# A minibinder on the face of a DUF3343 protein

The starting design is an 84-residue minibinder that lays four strands and an acidic loop against a DUF3343 domain-containing protein from Lachnospiraceae.

Target: MHQMDYYYILAFENTRDAMTALSLSREQIRALIMPIPSDISSGCGLALRFPDSTEEQILSFCQKLDFPCTLYKMVTAKVNGRRAVTKLFQQQHS

Starting design: MLSKELYEDLGLFEEETDDDGDYVIFIFKKKDEYIVLMFRIESEEEAEKKIEKYIKIAKKYNLDLMVYFYIDGTIYSYEIPSKN

The predicted pose of the binder on its target:
Amino acid sequence: MHQMDYYYILAFENTRDAMTALSLSREQIRALIMPIPSDISSGCGLALRFPDSTEEQILSFCQKLDFPCTLYKMVTAKVNGRRAVTKLFQQQHS
Amino acid sequence: MLSKELYEDLGLFEEETDDDGDYVIFIFKKKDEYIVLMFRIESEEEAEKKIEKYIKIAKKYNLDLMVYFYIDGTIYSYEIPSKN
Repeated sequence: MHQMDYYYILAFENTRDAMTALSLSREQIRALIMPIPSDISSGCGLALRFPDSTEEQILSFCQKLDFPCTLYKMVTAKVNGRRAVTKLFQQQHS
Repeated sequence: MLSKELYEDLGLFEEETDDDGDYVIFIFKKKDEYIVLMFRIESEEEAEKKIEKYIKIAKKYNLDLMVYFYIDGTIYSYEIPSKN
């Protein structure tokens, strides 16, 4: 049975929120800005990836944010040009 | 806000992106406003020309500029100091 590697990817509604999250990640969690994968639908073309953290650490960081965002767990391997994607966390604000 | 002259100098276009390509990403900032340009990297020379171009534009319009390289799924980041 093959074990699949995963990316943890945080998507945002706009660039301001993505850049705010990137700024907040400094000194807390390693986050890398990246182009949003085509497998993910979002409001902006930038996302954050968390390469060296546990799922719990990433969720803890996301919960500190006060704007809309969605955390995905994405299989790294493409099958027929697509990757399997699971939502782990979604936040909406009024 | 951001001027018509700025957008004309930038020559903005949108391109669909994916994480399986190599990109240079330019993020211009003035206060709470952002402009993001992402270009697939065709050659090192072309990327260097774009960097020189956009640094000049950022200085001309007094914008902060952040430059990121997304290469083989890895980010190499360069922050160009904000103007004085």

The binder's strands cover a largely hydrophobic target surface that includes Met19, Ile33, Met34, Pro35 and Leu46, while its loop forms salt bridges with target Lys78 and Arg83. All structures here are computed, and every verdict on binding comes from a prediction rather than a measurement. Each step makes substitutions in the current lead, the best binder design so far.

## The sheet face and the loop beside it

Step 1 changes isoleucine 27 to aspartate and aspartate 32 to glutamate; the originals pack against target Met19 and Arg16, respectively. Applied to the starting design, the pair is predicted to strongly disfavor binding. No reliable pose emerges, perhaps because burying a carboxylate against methionine is costly.

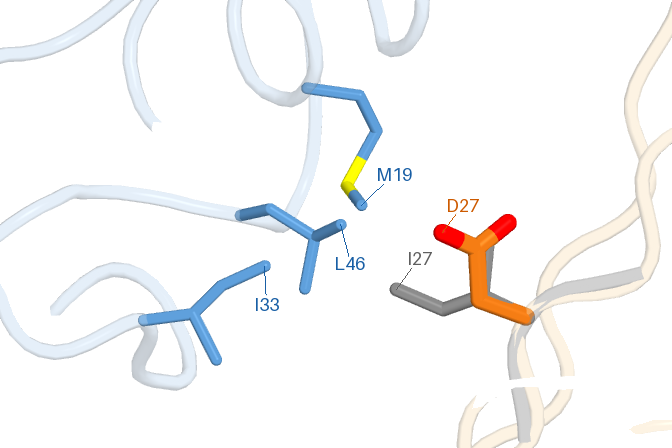
Isoleucine 27 to aspartate, overlaid on the earlier pose near target Met19, Ile33 and Leu46, with the old side chain gray, the new one orange and target residues blue. Dashes in these pictures mark polar contacts in a single prediction; only those that persist from model to model count as bonds in the text.

Step 2 changes tyrosine 23 to tryptophan and valine 36 to threonine. The tyrosine rests on target Pro35, the valine on target Thr15 and Leu46. The variant is predicted to bind much better and becomes the current lead. Trp23's larger ring also covers target Met34, while Thr36, similar in shape to valine, keeps target Leu46 and hydrogen-bonds to target Thr15. Either could contribute.

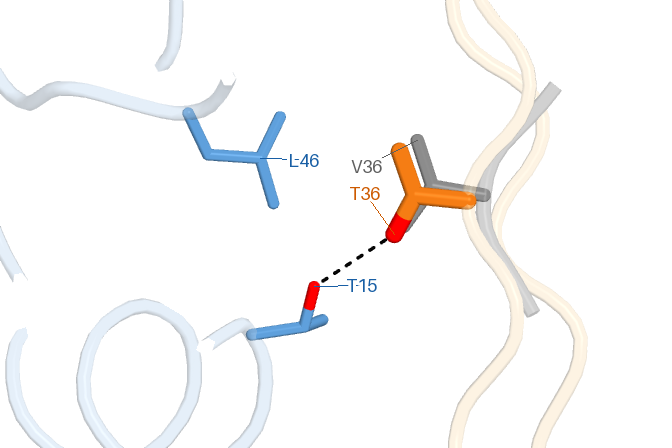
Valine 36 to threonine, with target Thr15 and Leu46.

Step 3 changes aspartate 19 to glutamate and isoleucine 27 to serine. The aspartate touches target Met34 and Pro37 and pairs with Arg83; the isoleucine meets target Met19. In the model, this looks like a far worse binder. Glu19 loses target Met34, and although Ser27 still reaches Met19, neighboring contacts with target Pro35 and Thr15 disappear, suggesting a loosened sheet face.

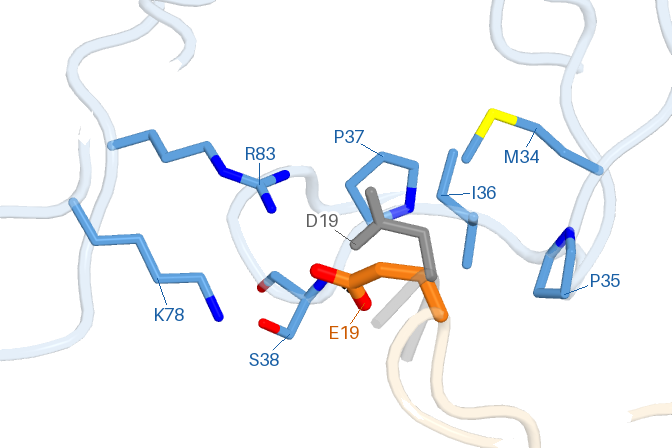
Aspartate 19 to glutamate, with target Met34, Pro37 and Arg83.

Step 4 changes threonine 17 to valine and methionine 38 to leucine, at positions touching target Ile36 and target Pro35 and Gly45, respectively. Predicted recognition of the target is intact, and the lead stays. Both new side chains settle on target Pro35, so similar nonpolar packing probably suffices.

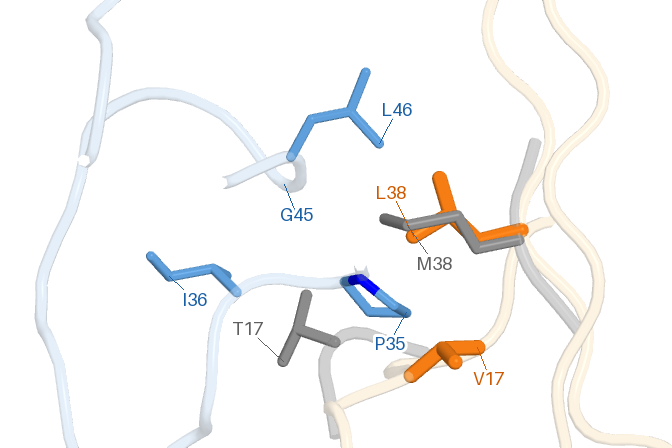
Threonine 17 to valine and methionine 38 to leucine, with target Pro35, Ile36 and Gly45.

## The acidic loop and the middle strands

Step 5 changes aspartate 20 to glutamate and tyrosine 68 to glutamate. The aspartate pairs with target Lys78, and the tyrosine covers target Met19 and Ile33. Judged against the current lead, the pair confers greatly diminished predicted binding, with no dependable pose. A charge on the hydrophobic patch under position 68 is the likelier cause.

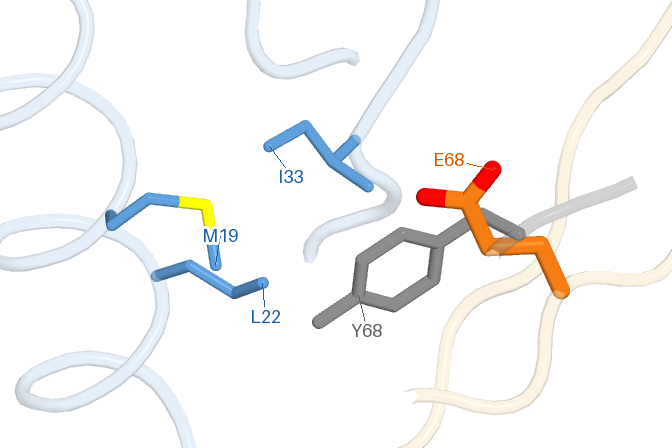
Tyrosine 68 to glutamate, with target Met19, Leu22 and Ile33.

Step 6 changes threonine 17 to leucine and aspartate 19 to isoleucine, altering the contact with target Ile36 and the partner of target Arg83. The substitutions heavily disfavor binding in the model, which cannot place the binder confidently. Isoleucine cannot form the salt bridge, and leucine may fit the loop poorly.

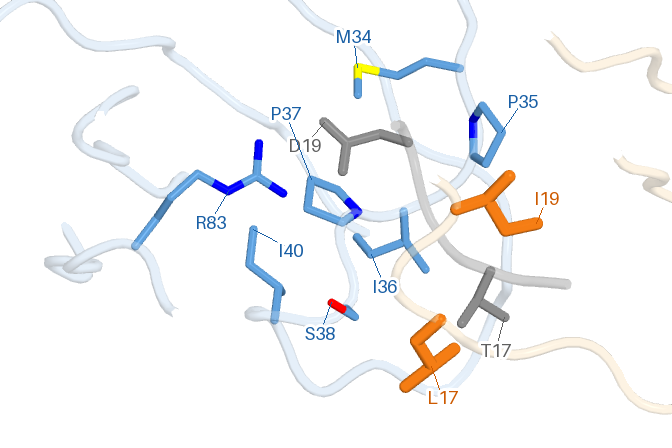
Threonine 17 to leucine and aspartate 19 to isoleucine, overlaid on the earlier pose near target Ile36, Pro37 and Arg83.

Step 7 changes aspartate 19 to glutamate and tyrosine 68 to phenylalanine, revisiting target Met34, Pro37 and Arg83 at one site and Met19 and Ile33 at the other. The variant is expected to bind worse. Glu19 keeps its salt bridge but again loses target Met34, while Phe68 trades target Met19 for Leu22. Length may matter at position 19, as well as charge.

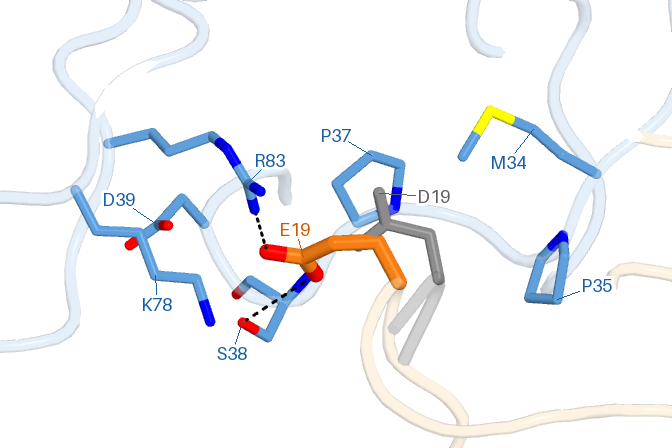
Aspartate 19 to glutamate, with target Met34, Pro37 and Arg83.

Step 8 changes aspartate 20 to valine and aspartate 32 to alanine. The first pairs with target Lys78; the second only grazes target Arg16. This looks like a much worse binder in the prediction, and its placement is uncertain. Two negative charges facing basic residues are gone, with the Lys78 bridge probably the greater loss.

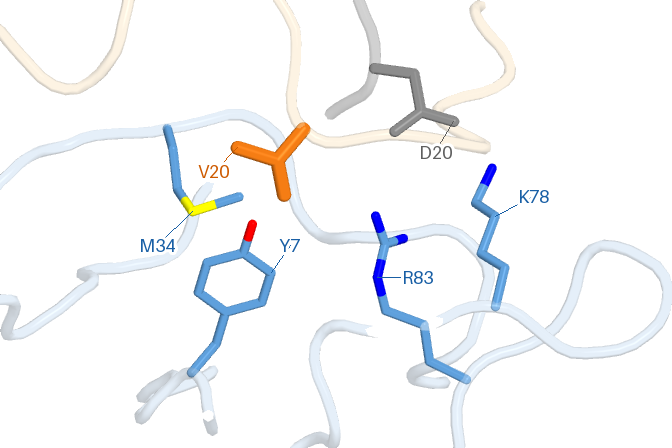
Aspartate 20 to valine, with target Lys78 and Arg83.

Step 9 changes tryptophan 23 to tyrosine and tyrosine 68 to phenylalanine. These rings cover target Met34 and Pro35, and target Met19 and Ile33, respectively. Modelled recognition is poorer. Phe68 keeps its partners and adds target Leu22, but Tyr23 misses target Met34, which suggests that tryptophan's breadth helps.

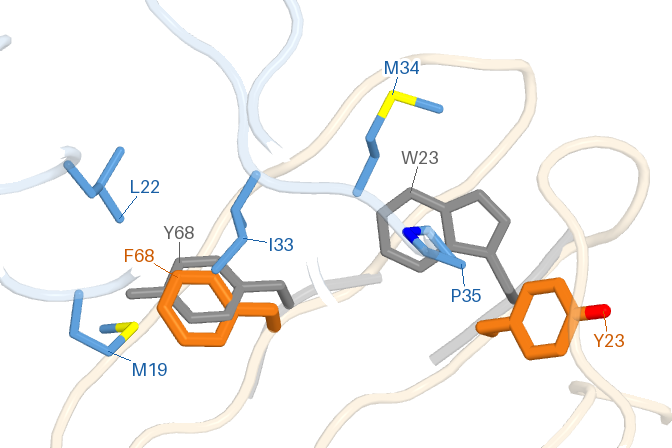
Tryptophan 23 to tyrosine and tyrosine 68 to phenylalanine, with target Met19, Leu22, Ile33, Met34 and Pro35.

Step 10 changes threonine 17 to leucine and aspartate 18 to valine. The threonine packs on target Ile36, and the aspartate brushes target Pro35, Ile36 and Ser38. Against the current lead, predicted binding is diminished. Neither replacement packs firmly, and binder Asp19 gains a hydrogen bond to target Ser38 but loses Met34 and Arg83, apparently through a shift of the loop.

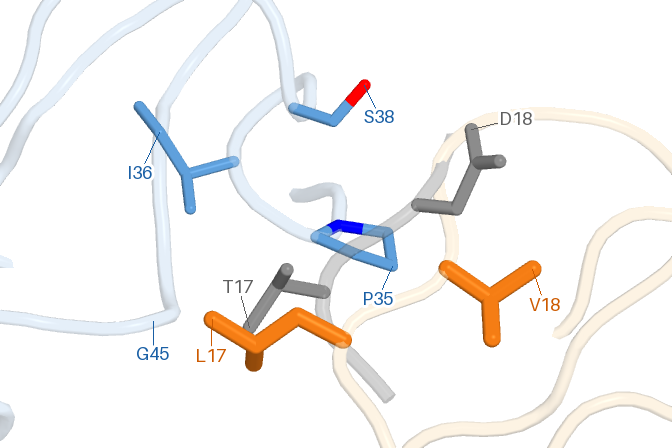
Threonine 17 to leucine and aspartate 18 to valine, with target Pro35, Ile36, Ser38 and Gly45.

Step 11 changes aspartate 19 to glutamate, aspartate 20 to lysine and isoleucine 27 to valine; their main partners are target Arg83, Lys78 and Met19. Together they are computed to strongly disfavor binding, leaving no trustworthy pose. Lys20 may repel target Lys78, though any of the three could contribute.

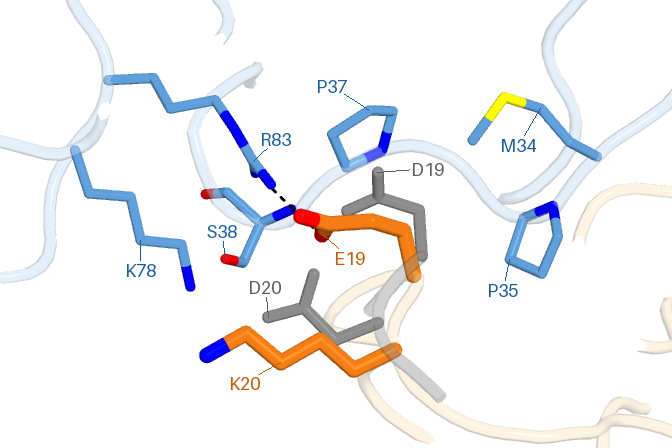
Aspartate 19 to glutamate and aspartate 20 to lysine, with target Met34, Lys78 and Arg83.

Step 12 changes aspartate 20 to alanine and threonine 36 to asparagine. The aspartate bridges to target Lys78, while the threonine hydrogen-bonds to target Thr15 and touches Leu46. The variant is predicted to bind far worse and finds no convincing pose. Losing the acid at position 20 again may be enough, leaving asparagine's role unclear.

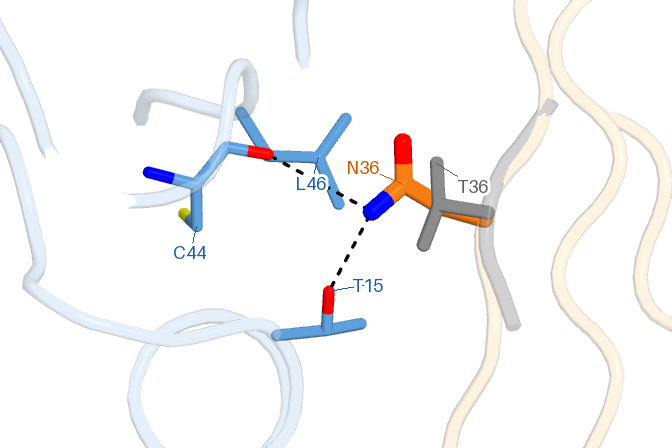
Threonine 36 to asparagine, with target Thr15, Cys44 and Leu46.

Step 13 changes aspartate 32 to serine, threonine 36 to glutamine and tyrosine 68 to glutamine. The originals lie, in order, near target Arg16, against Thr15 and Leu46, and over Met19 and Ile33. The model sees a much poorer binder and no settled pose. Long polar side chains probably suit these closely packed sheet positions badly.

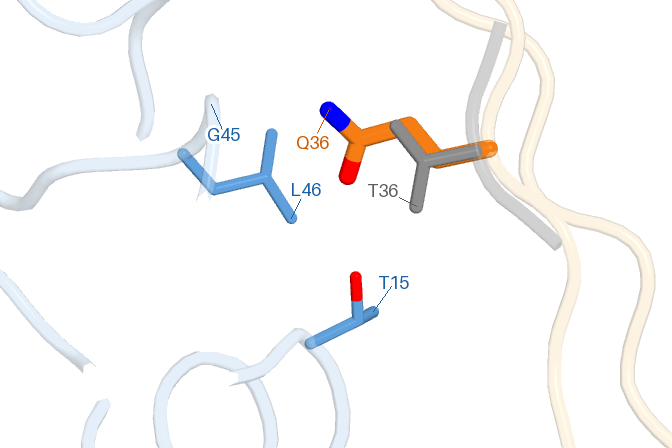
Threonine 36 to glutamine, overlaid on the earlier pose near target Thr15, Gly45 and Leu46.

## The fourth strand

Step 14 changes threonine 17 to valine and isoleucine 75 to tyrosine; they touch target Ile36 and Leu32, respectively. Predicted recognition is better, and this variant becomes the current lead. Val17 moves onto target Pro35, while Tyr75 spans target Leu32 and Ile33 and hydrogen-bonds to the latter's backbone. Binder Asp18 also gains target Pro37, and Asp32 pairs with target Arg16. Valine was part of neutral step 4, so tyrosine is the likelier contributor.

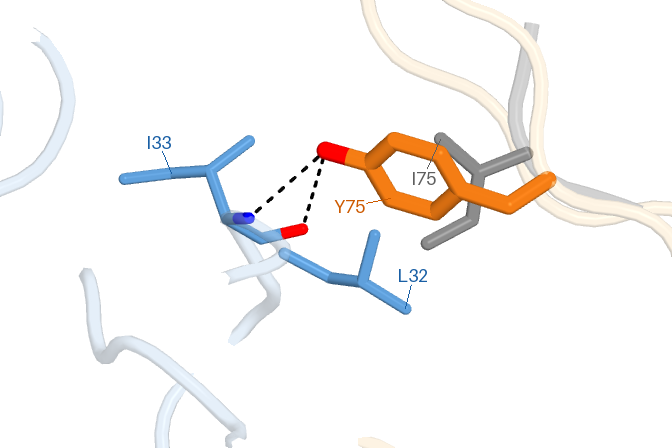
Isoleucine 75 to tyrosine, with target Leu32 and Ile33.

Step 15 changes tyrosine 75 to histidine and glutamate 79 to glutamine. The tyrosine holds target Leu32 and Ile33, and the glutamate skims target Arg26. The pair confers essentially no change in predicted binding, so the lead stays. His75 keeps only target Leu32, Gln79 makes no lasting contact, and the bridge to target Arg16 goes. These losses leave the outcome unexplained and caution against overvaluing tyrosine's hydrogen bond.

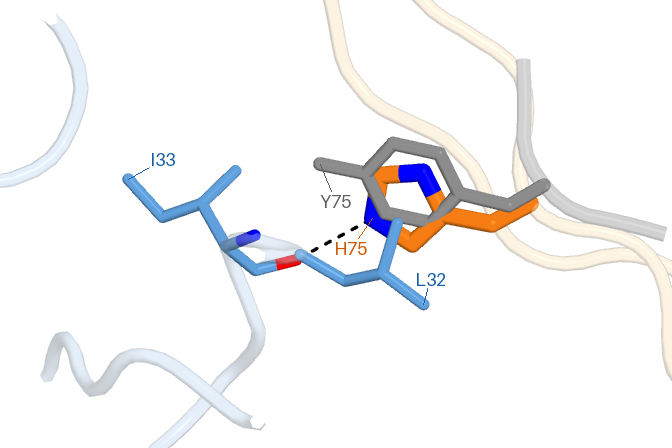
Tyrosine 75 to histidine, with target Leu32 and Ile33.

## The third strand and its surroundings

Step 16 changes valine 17 to lysine and tyrosine 68 to alanine. The valine sits on target Pro35, the tyrosine on target Met19, Leu22 and Ile33. Applied to the current lead, they disfavor predicted binding. Lys17 turns to target Ile36 and Gly45, and Ala68 scarcely reaches Ile33. Binder Met66 shifts onto target Leu22 and Ile33, perhaps only partly replacing the ring.

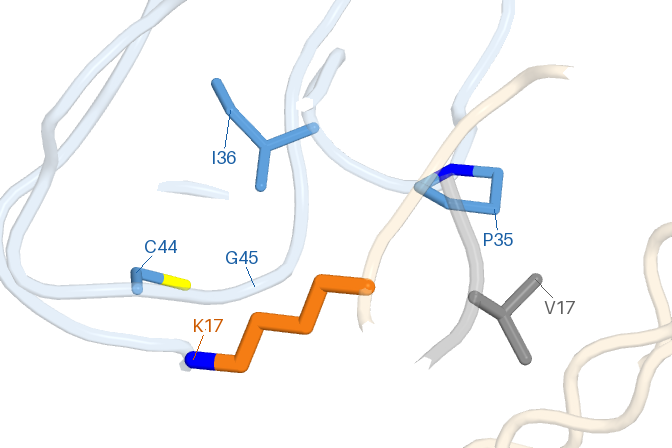
Valine 17 to lysine, with target Pro35, Ile36 and Gly45.

Step 17 changes threonine 36 to aspartate and tyrosine 68 to leucine, over target Leu46 and the same three-residue patch, respectively. The variant is expected to bind about as well, and the lead stays. Asp36 keeps target Leu46 and hydrogen-bonds to Thr15; Leu68 retains target Ile33 while binder Met66 covers Leu22. Hydrophobic bulk may matter more at position 68 than aromaticity.

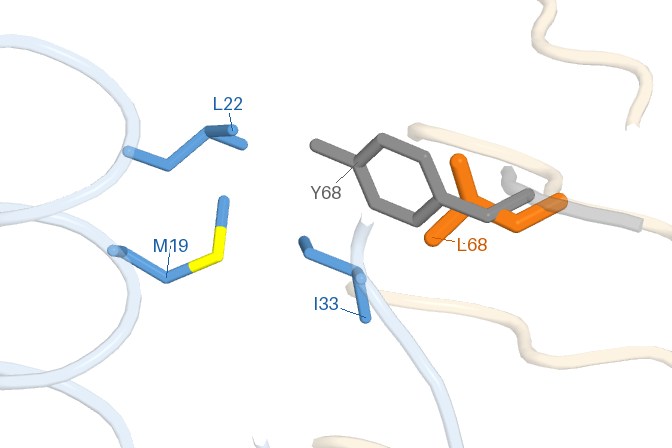
Tyrosine 68 to leucine, with target Met19, Leu22 and Ile33.

Step 18 changes methionine 1 to glycine, aspartate 20 to glutamate and methionine 66 to phenylalanine. The first has no stable target contact, the second pairs with target Lys78, and the third touches target Met19. This looks like a better binder in the model and becomes the current lead. Gly1 stays off the interface, and Phe66 keeps target Met19 as binder Tyr68 leaves it. The longer Glu20 bridges both target Lys78 and Arg83, a plausible but unisolated gain that also points to Glu68 as the problem in step 5.

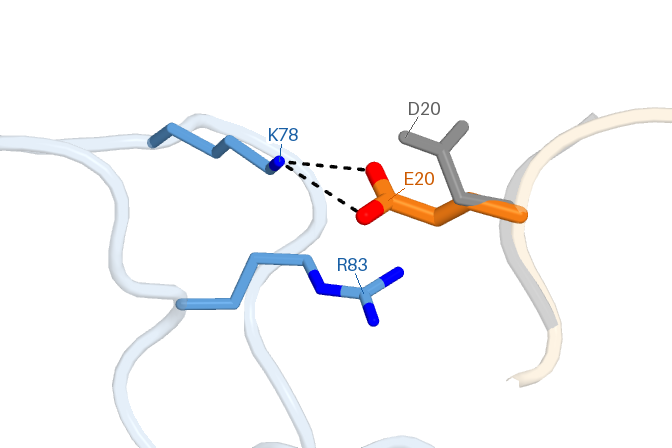
Aspartate 20 to glutamate, with target Lys78 and Arg83.

Step 19 changes methionine 38 to isoleucine and tyrosine 68 to phenylalanine. The methionine spans target Pro35, Gly45 and Leu46, and the tyrosine covers target Leu22 and Ile33. Computed recognition is intact, and the lead stays. Ile38 keeps only target Pro35, which binder Val17 loses, while Phe68 adds target Met19, so the packing changes may offset one another.

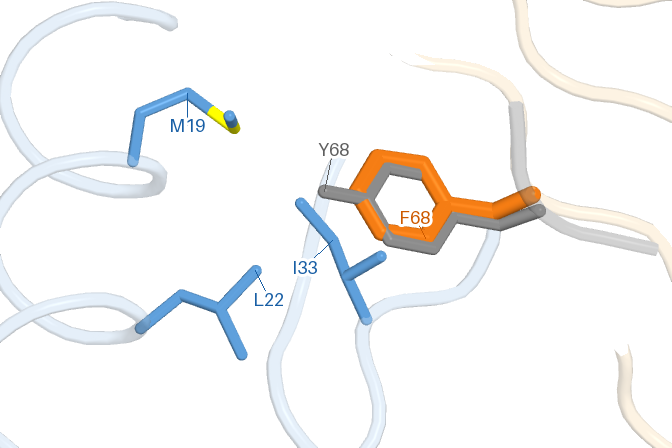
Tyrosine 68 to phenylalanine, with target Met19, Leu22 and Ile33.

## The whole interface

The best design comes from step 18 and carries Gly1, Val17, Glu20, Trp23, Thr36, Phe66 and Tyr75. It has a confidently modelled interface and is predicted to bind far better than the start.

Final design: GLSKELYEDLGLFEEEVDDEGDWVIFIFKKKDEYITLMFRIESEEEAEKKIEKYIKIAKKYNLDLFVYFYIDGTYYSYEIPSKN

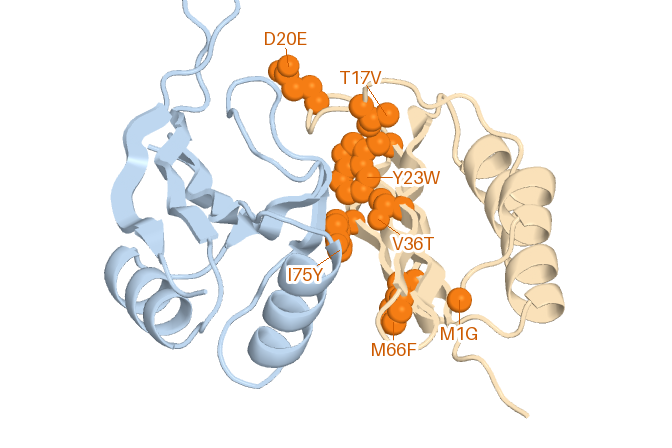
The final complex, with the target pale blue, the binder pale orange and side chains that differ from the start as orange spheres.

Because substitutions came in groups, individual preferences remain inferences. The predictions favor a hydrophobic binder sheet: broad Trp23 over target Met34 and Pro35, Ile27 and Phe66 against target Met19, and a ring or leucine at position 68 over target Ile33. Position 36 suits a short hydrogen-bonding side chain beside target Thr15, position 75 a ring beside target Leu32, and position 38 any of the three nonpolar residues tried.

In the binder's loop, they favor compact valine or threonine at 17, aspartate at 19 and an acid at 20, preferably glutamate, facing target Lys78 and Arg83. They argue against removing or reversing those charges, lengthening residue 19, shrinking residue 27, or putting alanine, glutamate or glutamine at position 68.